The binder covered a largely helical face of a PqqD family protein from Porphyromonas, where hydrophobic side chains and a pair of asparagines led into an acidic loop. The binder was an antibody Fv, and the target sequence may represent a single domain of the protein.

Target sequence: MIISNLMKLRDDIVIRKVGSEYITVVPSPQGVGYSSVVTLNESAAEVVKTFTGLEFSADLVATFLLNNYDVDTEKAHEDAVALVKLIESSGLISLENH

Starting design: VH: EVQLLESGGGLVQPGGSLRLSCAASGFISFLYQLSWVRQAPGKGLEWVSAIRVGRGLTYYADSVKGRFTISRDNSKNTLYLQMNSLRAEDTAVYYCVKFYIGLSSDSKNGTDSWGRGTTVTVSS VL: QSVLTQPPSVSEAPGQRVTIACSGSSSNIGSNGVSWYQQLPGKAPTLLIYYNNKRPSGVSDRFSGSKSGTSASLAISGLQSEDEADYYCAAWGKNMRYVVFGGGTKVTVL

Modelled complex:
Amino acid sequence: MIISNLMKLRDDIVIRKVGSEYITVVPSPQGVGYSSVVTLNESAAEVVKTFTGLEFSADLVATFLLNNYDVDTEKAHEDAVALVKLIESSGLISLENH
Amino acid sequence: EVQLLESGGGLVQPGGSLRLSCAASGFISFLYQLSWVRQAPGKGLEWVSAIRVGRGLTYYADSVKGRFTISRDNSKNTLYLQMNSLRAEDTAVYYCVKFYIGLSSDSKNGTDSWGRGTTVTVSS
Amino acid sequence: QSVLTQPPSVSEAPGQRVTIACSGSSSNIGSNGVSWYQQLPGKAPTLLIYYNNKRPSGVSDRFSGSKSGTSASLAISGLQSEDEADYYCAAWGKNMRYVVFGGGTKVTVL
Repeated sequence: MIISNLMKLRDDIVIRKVGSEYITVVPSPQGVGYSSVVTLNESAAEVVKTFTGLEFSADLVATFLLNNYDVDTEKAHEDAVALVKLIESSGLISLENH
Repeated sequence: EVQLLESGGGLVQPGGSLRLSCAASGFISFLYQLSWVRQAPGKGLEWVSAIRVGRGLTYYADSVKGRFTISRDNSKNTLYLQMNSLRAEDTAVYYCVKFYIGLSSDSKNGTDSWGRGTTVTVSS
Repeated sequence: QSVLTQPPSVSEAPGQRVTIACSGSSSNIGSNGVSWYQQLPGKAPTLLIYYNNKRPSGVSDRFSGSKSGTSASLAISGLQSEDEADYYCAAWGKNMRYVVFGGGTKVTVL
């Protein structure tokens, strides 16, 4: 059995719209303030909202983009890979493995 | 496994209208596209129209654009096909189909299902 | 508008192996997974193979699929009379907006 490389988004992500952009943050591990801040466009914010607290992969993100936005398959995959990298580097991944 | 059941077929004159329904027995995730596929008597399968489960993007075969409208009522788990300006060549069995659109080769979500079909006859 | 190309019919004796070719283009088979459907006389199509070579639960391992470039193939080994049916290949079209079907192949068991 080959298990795809699934990750899980934190369930405590806060997203706020500021103008045309979305500011996303998570609480500090120390309990005061925020430990990460990332700015997302509308489609990326929708992905994060959809998968908050859930397992995801680049393929699932690409499928979401294809299903919700009228984009090319190559573009959906490229954007999904880029977004997953941003999510990983921004501290949005849950440390709880499922 | 979601079951699909079509209804609303019948006999109609050219230029007439008909509305097909497809009832789904349960939830259909954003990993699927709901479609109508038709089969004229003695002919092969022809994709007609589809609606994405997410934001409801719709697509149509050139042969039906402007005459057919696909829609979905999420509260009733029901897919519709409004067919206007019907022509003799629209005569077919119409199938409701749930197609998997995921990019992963993982088989967890990767199966299609078909309804039993409903027959539309366009004749004078 | 495009249709995948299949032979209109194939036939073989019981117990033999039959193959059905399916030819498409880079925008469908070349880019996307291939599905195969079995349609028994008077019945709705049922899924036989998905994503080139995978079988749904309940489908006999006598059925196998393959893909190379812009072509796909379905094989039926140990041919039985209940395999008499029409078989259709299908693939997603460009950007997975529509499904392209083959013209269908009638399998006859001699």

All structures and outcomes were computed, each effect coming from a comparison of predicted interfaces rather than from measurement. Numbering runs sequentially along each chain. Binder residues are marked heavy-chain or light-chain, and unmarked residues belong to the target. Each candidate was built on, and compared with, the best design so far, called the baseline.

The first candidate carried heavy-chain L31P, replacing a CDR-H1 leucine that lay against the target's L60 and T63. It was neither a better nor a poorer predicted binder, and the baseline stood. Proline made no steady contact, while heavy-chain F30 exchanged its backbone hydrogen bond to N67 for packing. The leucine's contacts seemed dispensable in this pose.

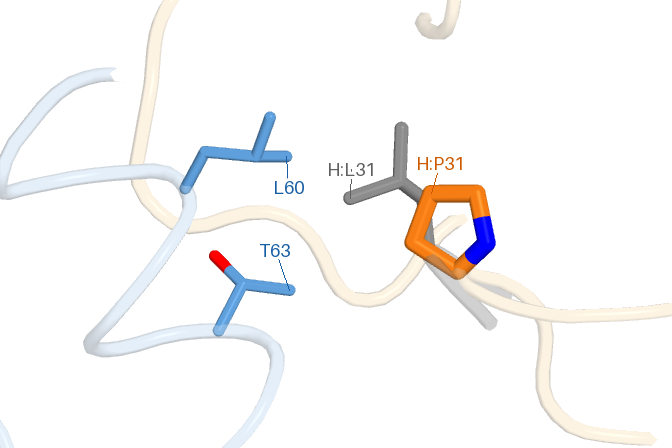
Heavy-chain L31P is shown near L60 and T63, with the old side chain in gray, the new one in orange and target residues in blue. Here and below, any dashes link polar atoms that lie close in one sampled model; the description keeps to bonds found in a majority of the models.

Heavy-chain L57G and G102H were then combined with light-chain N95L. The leucine had packed on Y69 and D70, the glycine had grazed T63, and the asparagine had met D72 while hydrogen bonding to the T73 backbone. The result was a poorer predicted binder, with no reliable pose. Lost contacts on the acidic loop may have mattered, but no single swap could be blamed.

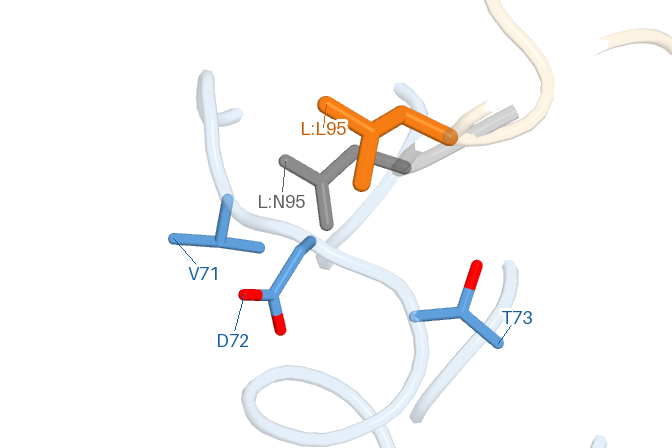
Light-chain N95L is shown with the target's V71, D72 and T73.

Heavy-chain L103E altered a CDR-H3 leucine that rested on A62 and L66 and formed a backbone hydrogen bond to T63. This candidate was a poorer predicted binder and could not be placed with confidence. A carboxylate was probably ill suited to a nonpolar patch so near the acidic D59.

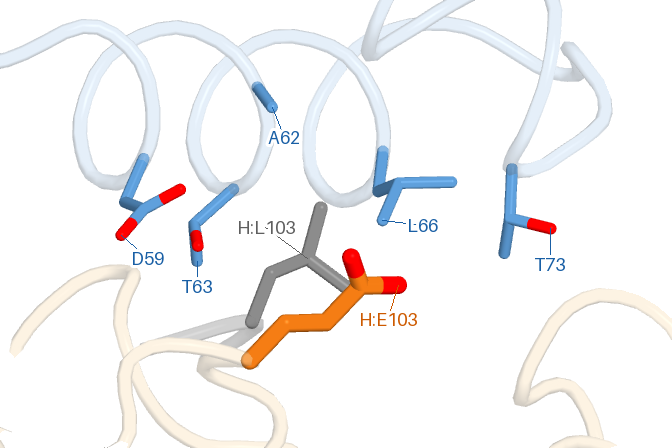
Heavy-chain L103E is shown with the target's D59, A62, T63 and L66.

In CDR-H2, heavy-chain R52L removed an arginine that touched N67 and hydrogen bonded to the L66 backbone. Predicted binding was essentially unchanged, and the swap was not kept. Leucine still met N67, and although heavy-chain Y59 lost its bond to D70, light-chain R97 gained hydrogen bonds to the backbone of L66, Y69 and V71. One arginine may have compensated for the other.

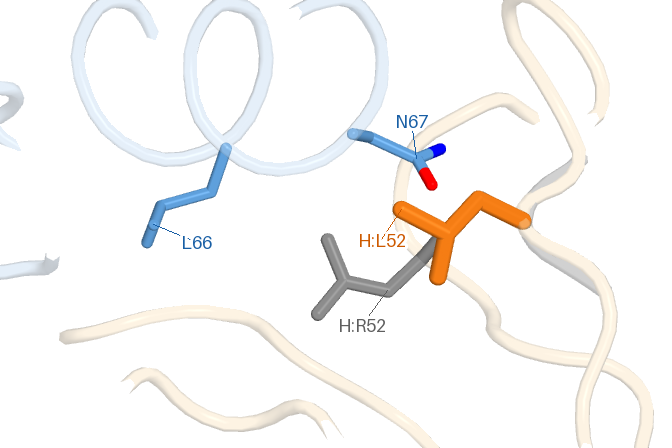
Heavy-chain R52L is shown beside the target's L66 and N67.

Heavy-chain F30H replaced a ring that sat against F51, T63 and F64, at a position whose backbone bonded to N67. A poorer predicted binder resulted, its pose uncertain. Histidine is smaller and more polar than phenylalanine, and presumably suited this hydrophobic patch less well.

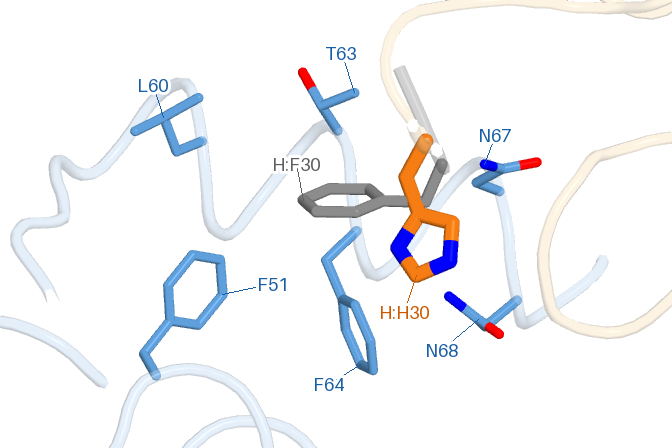
Heavy-chain F30H, laid onto the earlier design's pose, is shown with the target's F51, T63, F64 and N67.

The swap heavy-chain D106E lengthened an aspartate that only brushed the target's S4. It made a comparable predicted binder and was set aside. Glutamate found no lasting partner, consistent with a conservative change at the rim.

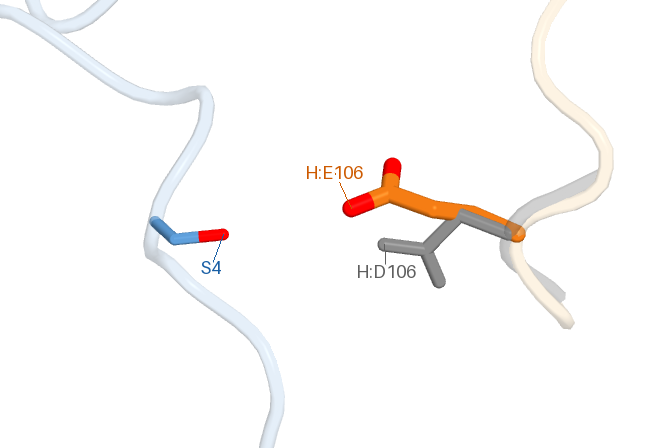
Heavy-chain D106E is shown near the target's S4.

Heavy-chain S104Y enlarged a serine that lay against D59. The candidate was an equivalent predicted binder, so the baseline remained. Tyrosine also rested on D59 and gained no other partner, suggesting that there was room for the ring but little for it to bury.

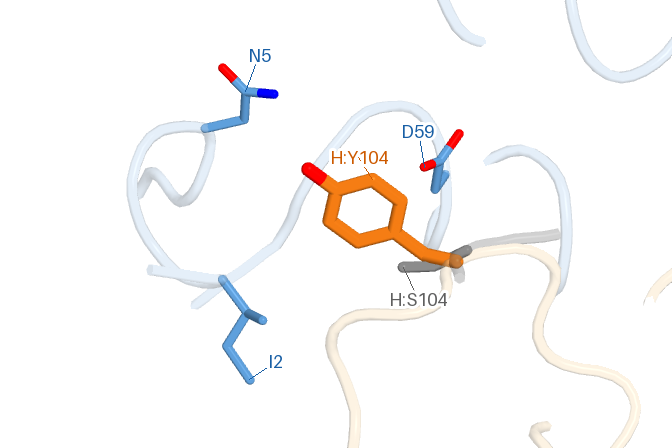
Heavy-chain S104Y is shown with the target's I2, N5 and D59.

Heavy-chain L31E, V53P and L57R came together. The first leucine had touched L60 and T63, the valine's backbone had bonded to N67, and the second leucine had covered Y69 and D70. The prediction hardly moved, and none was retained. Glutamate and arginine kept the leucines' partners, and proline packed on N67 in place of the hydrogen bond. New contacts elsewhere, including light-chain M96 on L66, may have offset any cost.

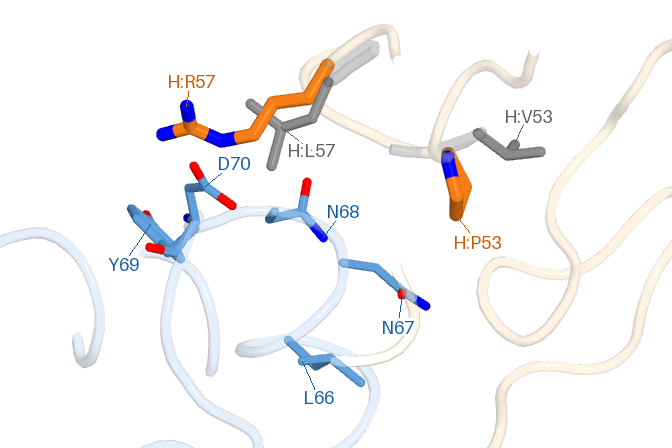
Heavy-chain L57R and V53P are shown with the target's N67, Y69 and D70.

Heavy-chain I101L moved the branch point of a CDR-H3 side chain that packed on N67. This candidate was a better predicted binder and became the baseline. Leucine reached T63 as well as N67, heavy-chain F30 added packing on N67, and light-chain R97 gained a salt bridge to D72. The new shape apparently let the binder settle more closely on the helix.

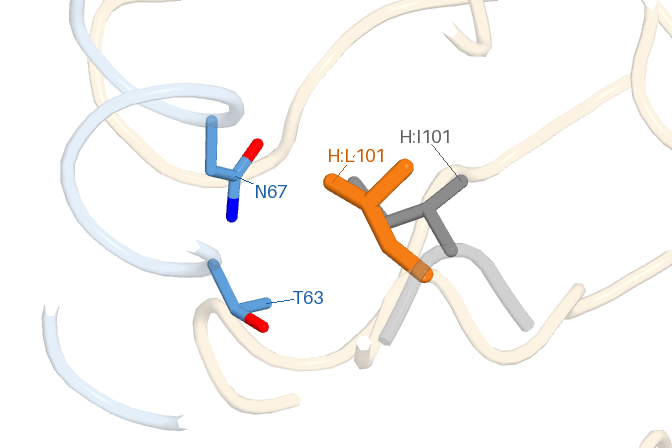
Heavy-chain I101L is shown against the target's T63 and N67.

Light-chain N95Y exchanged a CDR-L3 asparagine that now hydrogen bonded to both D72 and the T73 backbone. The candidate was a far poorer predicted binder, without a dependable pose. In this arrangement, the bulky ring probably could not reproduce the short amide's bonds.

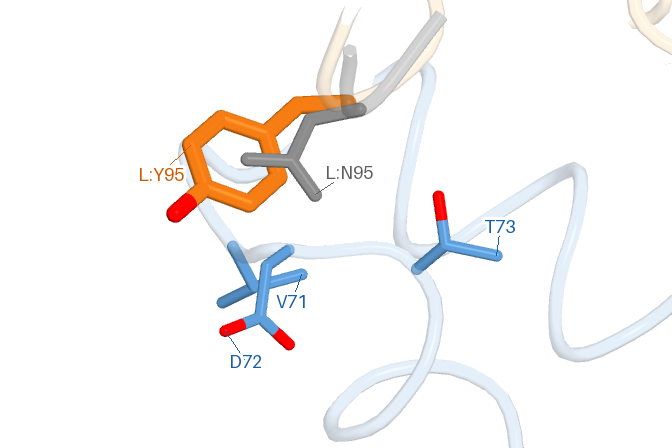
Light-chain N95Y is shown with the target's V71, D72 and T73.

Light-chain N95Y was next joined by heavy-chain F30L and L31Y. Besides the asparagine's bonds, these swaps involved the phenylalanine on F51, T63, F64 and N67 and the leucine on L60 and T63. This too was a much poorer predicted binder whose placement was unresolved. Since the light-chain swap had been so costly alone, little could be inferred about the others.

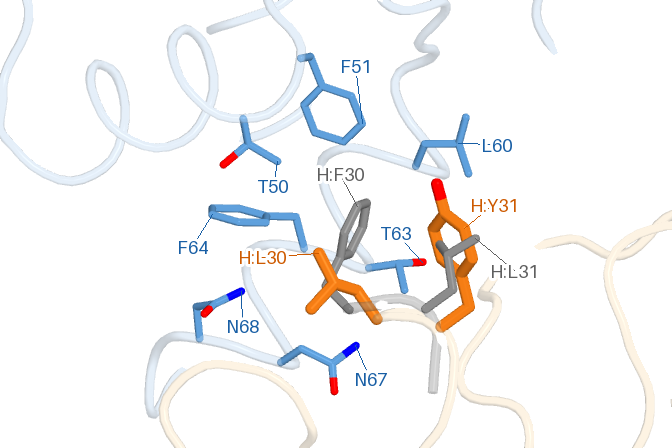
Heavy-chain F30L and L31Y are shown with the target's F51, L60, T63 and F64.

Heavy-chain L103P changed the leucine that by then lay on D59, A62 and L66. It yielded a better predicted binder and was carried forward. Proline packed on D59 and L60. Unlike the earlier glutamate, it kept the position nonpolar, and it may also have stiffened CDR-H3 in a useful shape.

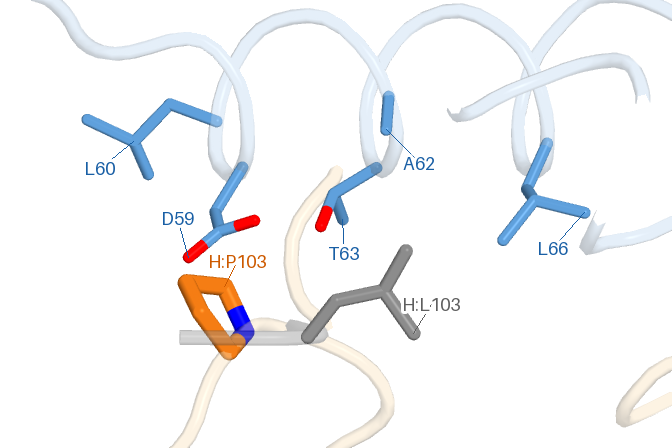
Heavy-chain L103P is shown with the target's D59, L60, A62 and L66.

Another candidate combined heavy-chain V53P and G54V with light-chain N95Y. The valine's backbone had bonded to N67, the glycine had skimmed N67 and N68, and the asparagine had bonded to D72 and T73. The combination was a better predicted binder and became the baseline. The pose shifted: proline packed on N67 and N68, the new valine met E46 and F64 and formed a backbone hydrogen bond to N68, and tyrosine lay on D70. Heavy-chain F30 left T63 and F64 and picked up T50, while heavy-chain L31 reached F64. The shift may explain why a tyrosine that was harmful alone was now accommodated, though no swap could be credited individually.

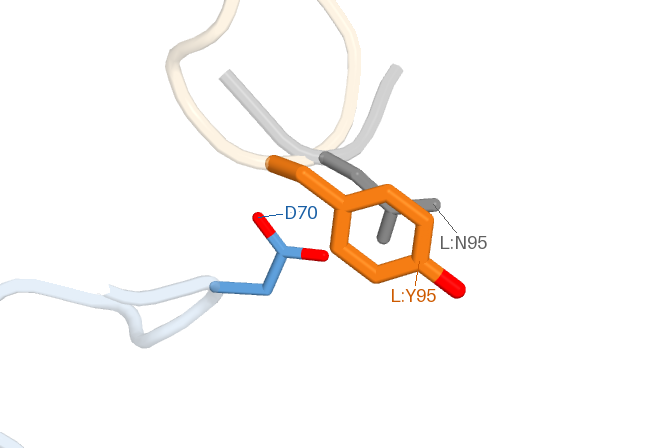
Light-chain N95Y is shown beside the target's D70, with the old binder laid onto the new pose.

Heavy-chain F30L and L101V were then tried with light-chain Y95M. The phenylalanine had packed on T50, F51 and L54, the leucine on L66 and N67 with a backbone bond to the latter, and the tyrosine on D70. A far poorer predicted binder emerged. Heavy-chain L30 made only a backbone bond to N68, valine touched only L66, and methionine met D70 and V71. Heavy-chain P53, R55 and P103 also lost contacts, so the smaller side chains may together have loosened the interface.

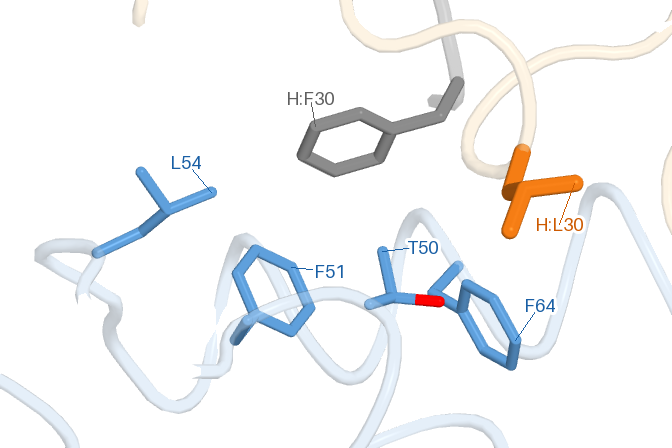
Heavy-chain F30L is shown with the target's T50, F51, L54 and F64.

Heavy-chain R52F and G102P accompanied light-chain Y95W. The arginine had formed a salt bridge to D70, bonded to the N67 backbone and packed on N68; the glycine had lightly touched T63 and L66; and the tyrosine had rested on D70. The candidate was a much poorer predicted binder, with no trustworthy pose. Losing the salt bridge was one plausible cause, inseparable from the constrained backbone and the larger ring.

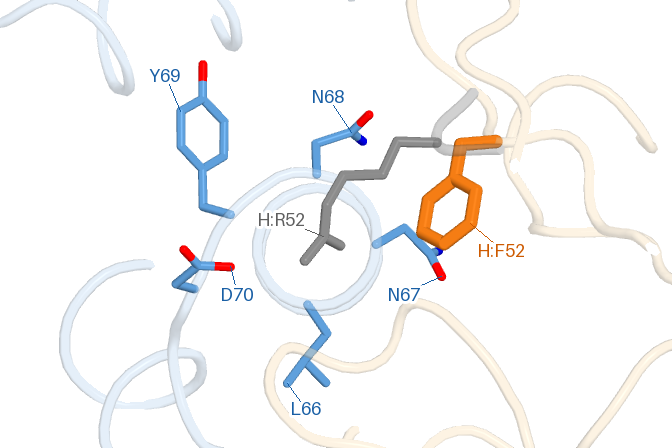
Heavy-chain R52F is shown with the target's N67, N68 and D70.

Light-chain Y95E, made alone, replaced the ring on D70. It produced a far poorer predicted binder. Glutamate packed on D70 and V71 and made a backbone bond to D72, but its charge lay close to that of D70. Repulsion probably outweighed these gains and those of heavy-chain F30 on F64 and N68.

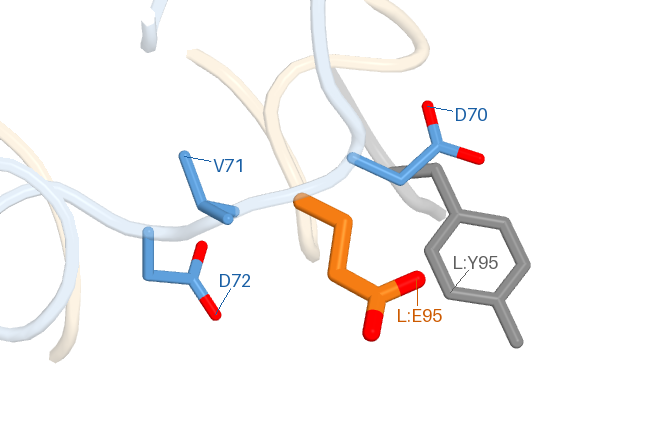
Light-chain Y95E is shown with the target's D70, V71 and D72.

Heavy-chain F30M, L31I and L101F were introduced together. The phenylalanine had covered T50, F51 and L54, the first leucine F64, and the second L66 and N67; both leucines had backbone bonds to N67. This was a better predicted binder, and all the swaps were kept. Methionine made only a backbone bond to N68, but isoleucine spread across F51, L60, T63 and F64 and also bonded to N68 through its backbone. Heavy-chain F101 preserved the packing and backbone bond at N67. Heavy-chain position 31 seemed to have taken over the hydrophobic patch from its neighbor, although its contribution was not isolated.

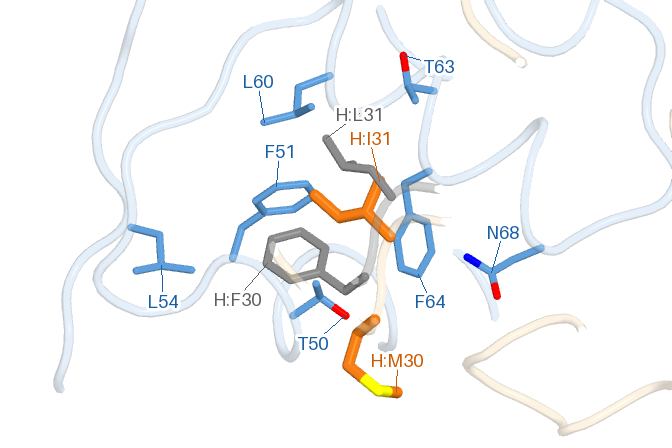
Heavy-chain L31I and F30M are shown with the target's F51, L60, T63, F64 and N68.

Heavy-chain Y32Q, V54T and S105G formed a further candidate. The tyrosine had packed on T63, the valine on E46, F64 and N68 with a backbone bond to N68, and the serine had barely reached D59. It was a far poorer predicted binder and adopted no clear pose. More polar side chains beside T63 and F64 may have weakened packing, but the causes could not be separated.

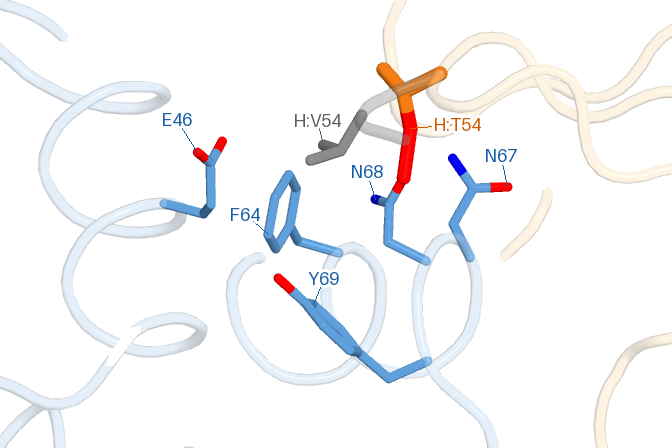
Heavy-chain V54T is shown with the target's E46, F64 and N68.

The best design overall carried heavy-chain F30M, L31I, V53P, G54V, I101F and L103P with light-chain N95Y. It was a far better predicted binder than the starting design, and its interface was modelled with confidence.

Final design: VH: EVQLLESGGGLVQPGGSLRLSCAASGFISMIYQLSWVRQAPGKGLEWVSAIRPVRGLTYYADSVKGRFTISRDNSKNTLYLQMNSLRAEDTAVYYCVKFYFGPSSDSKNGTDSWGRGTTVTVSS VL: QSVLTQPPSVSEAPGQRVTIACSGSSSNIGSNGVSWYQQLPGKAPTLLIYYNNKRPSGVSDRFSGSKSGTSASLAISGLQSEDEADYYCAAWGKYMRYVVFGGGTKVTVL

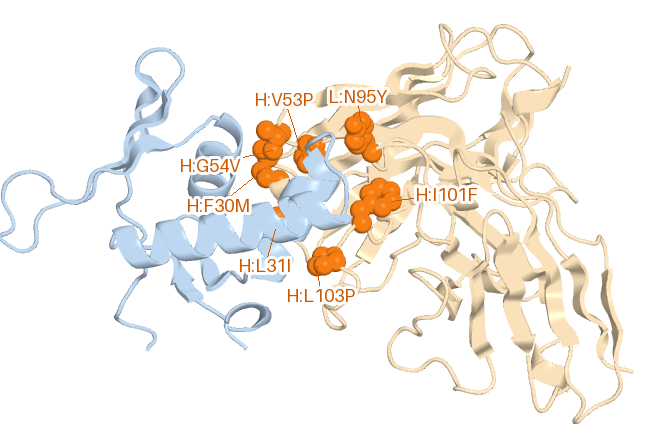
The final complex is shown with the target in pale blue, the binder in pale orange and side chains that differ from the start as orange spheres.

The predictions favored nonpolar cover for the target's F51, L60, T63 and F64, supplied chiefly by heavy-chain I31 with heavy-chain Y32 and V54 alongside, and a compact, uncharged heavy-chain P103 near D59 and A62. The target's N67 and N68 were engaged by backbone hydrogen bonds from heavy-chain positions 30, 31, 33, 54 and 101, with heavy-chain P53 and F101 packed against them. At the acidic loop, the favored arrangement paired D70 with heavy-chain R52 and light-chain R97 and, only after the pose had shifted, with the ring of light-chain Y95. The predictions disfavored glutamate at heavy-chain 103 or light-chain 95 and histidine at heavy-chain 30 while that position covered the hydrophobic patch, and they cautioned against assuming that a swap would behave alike in different poses.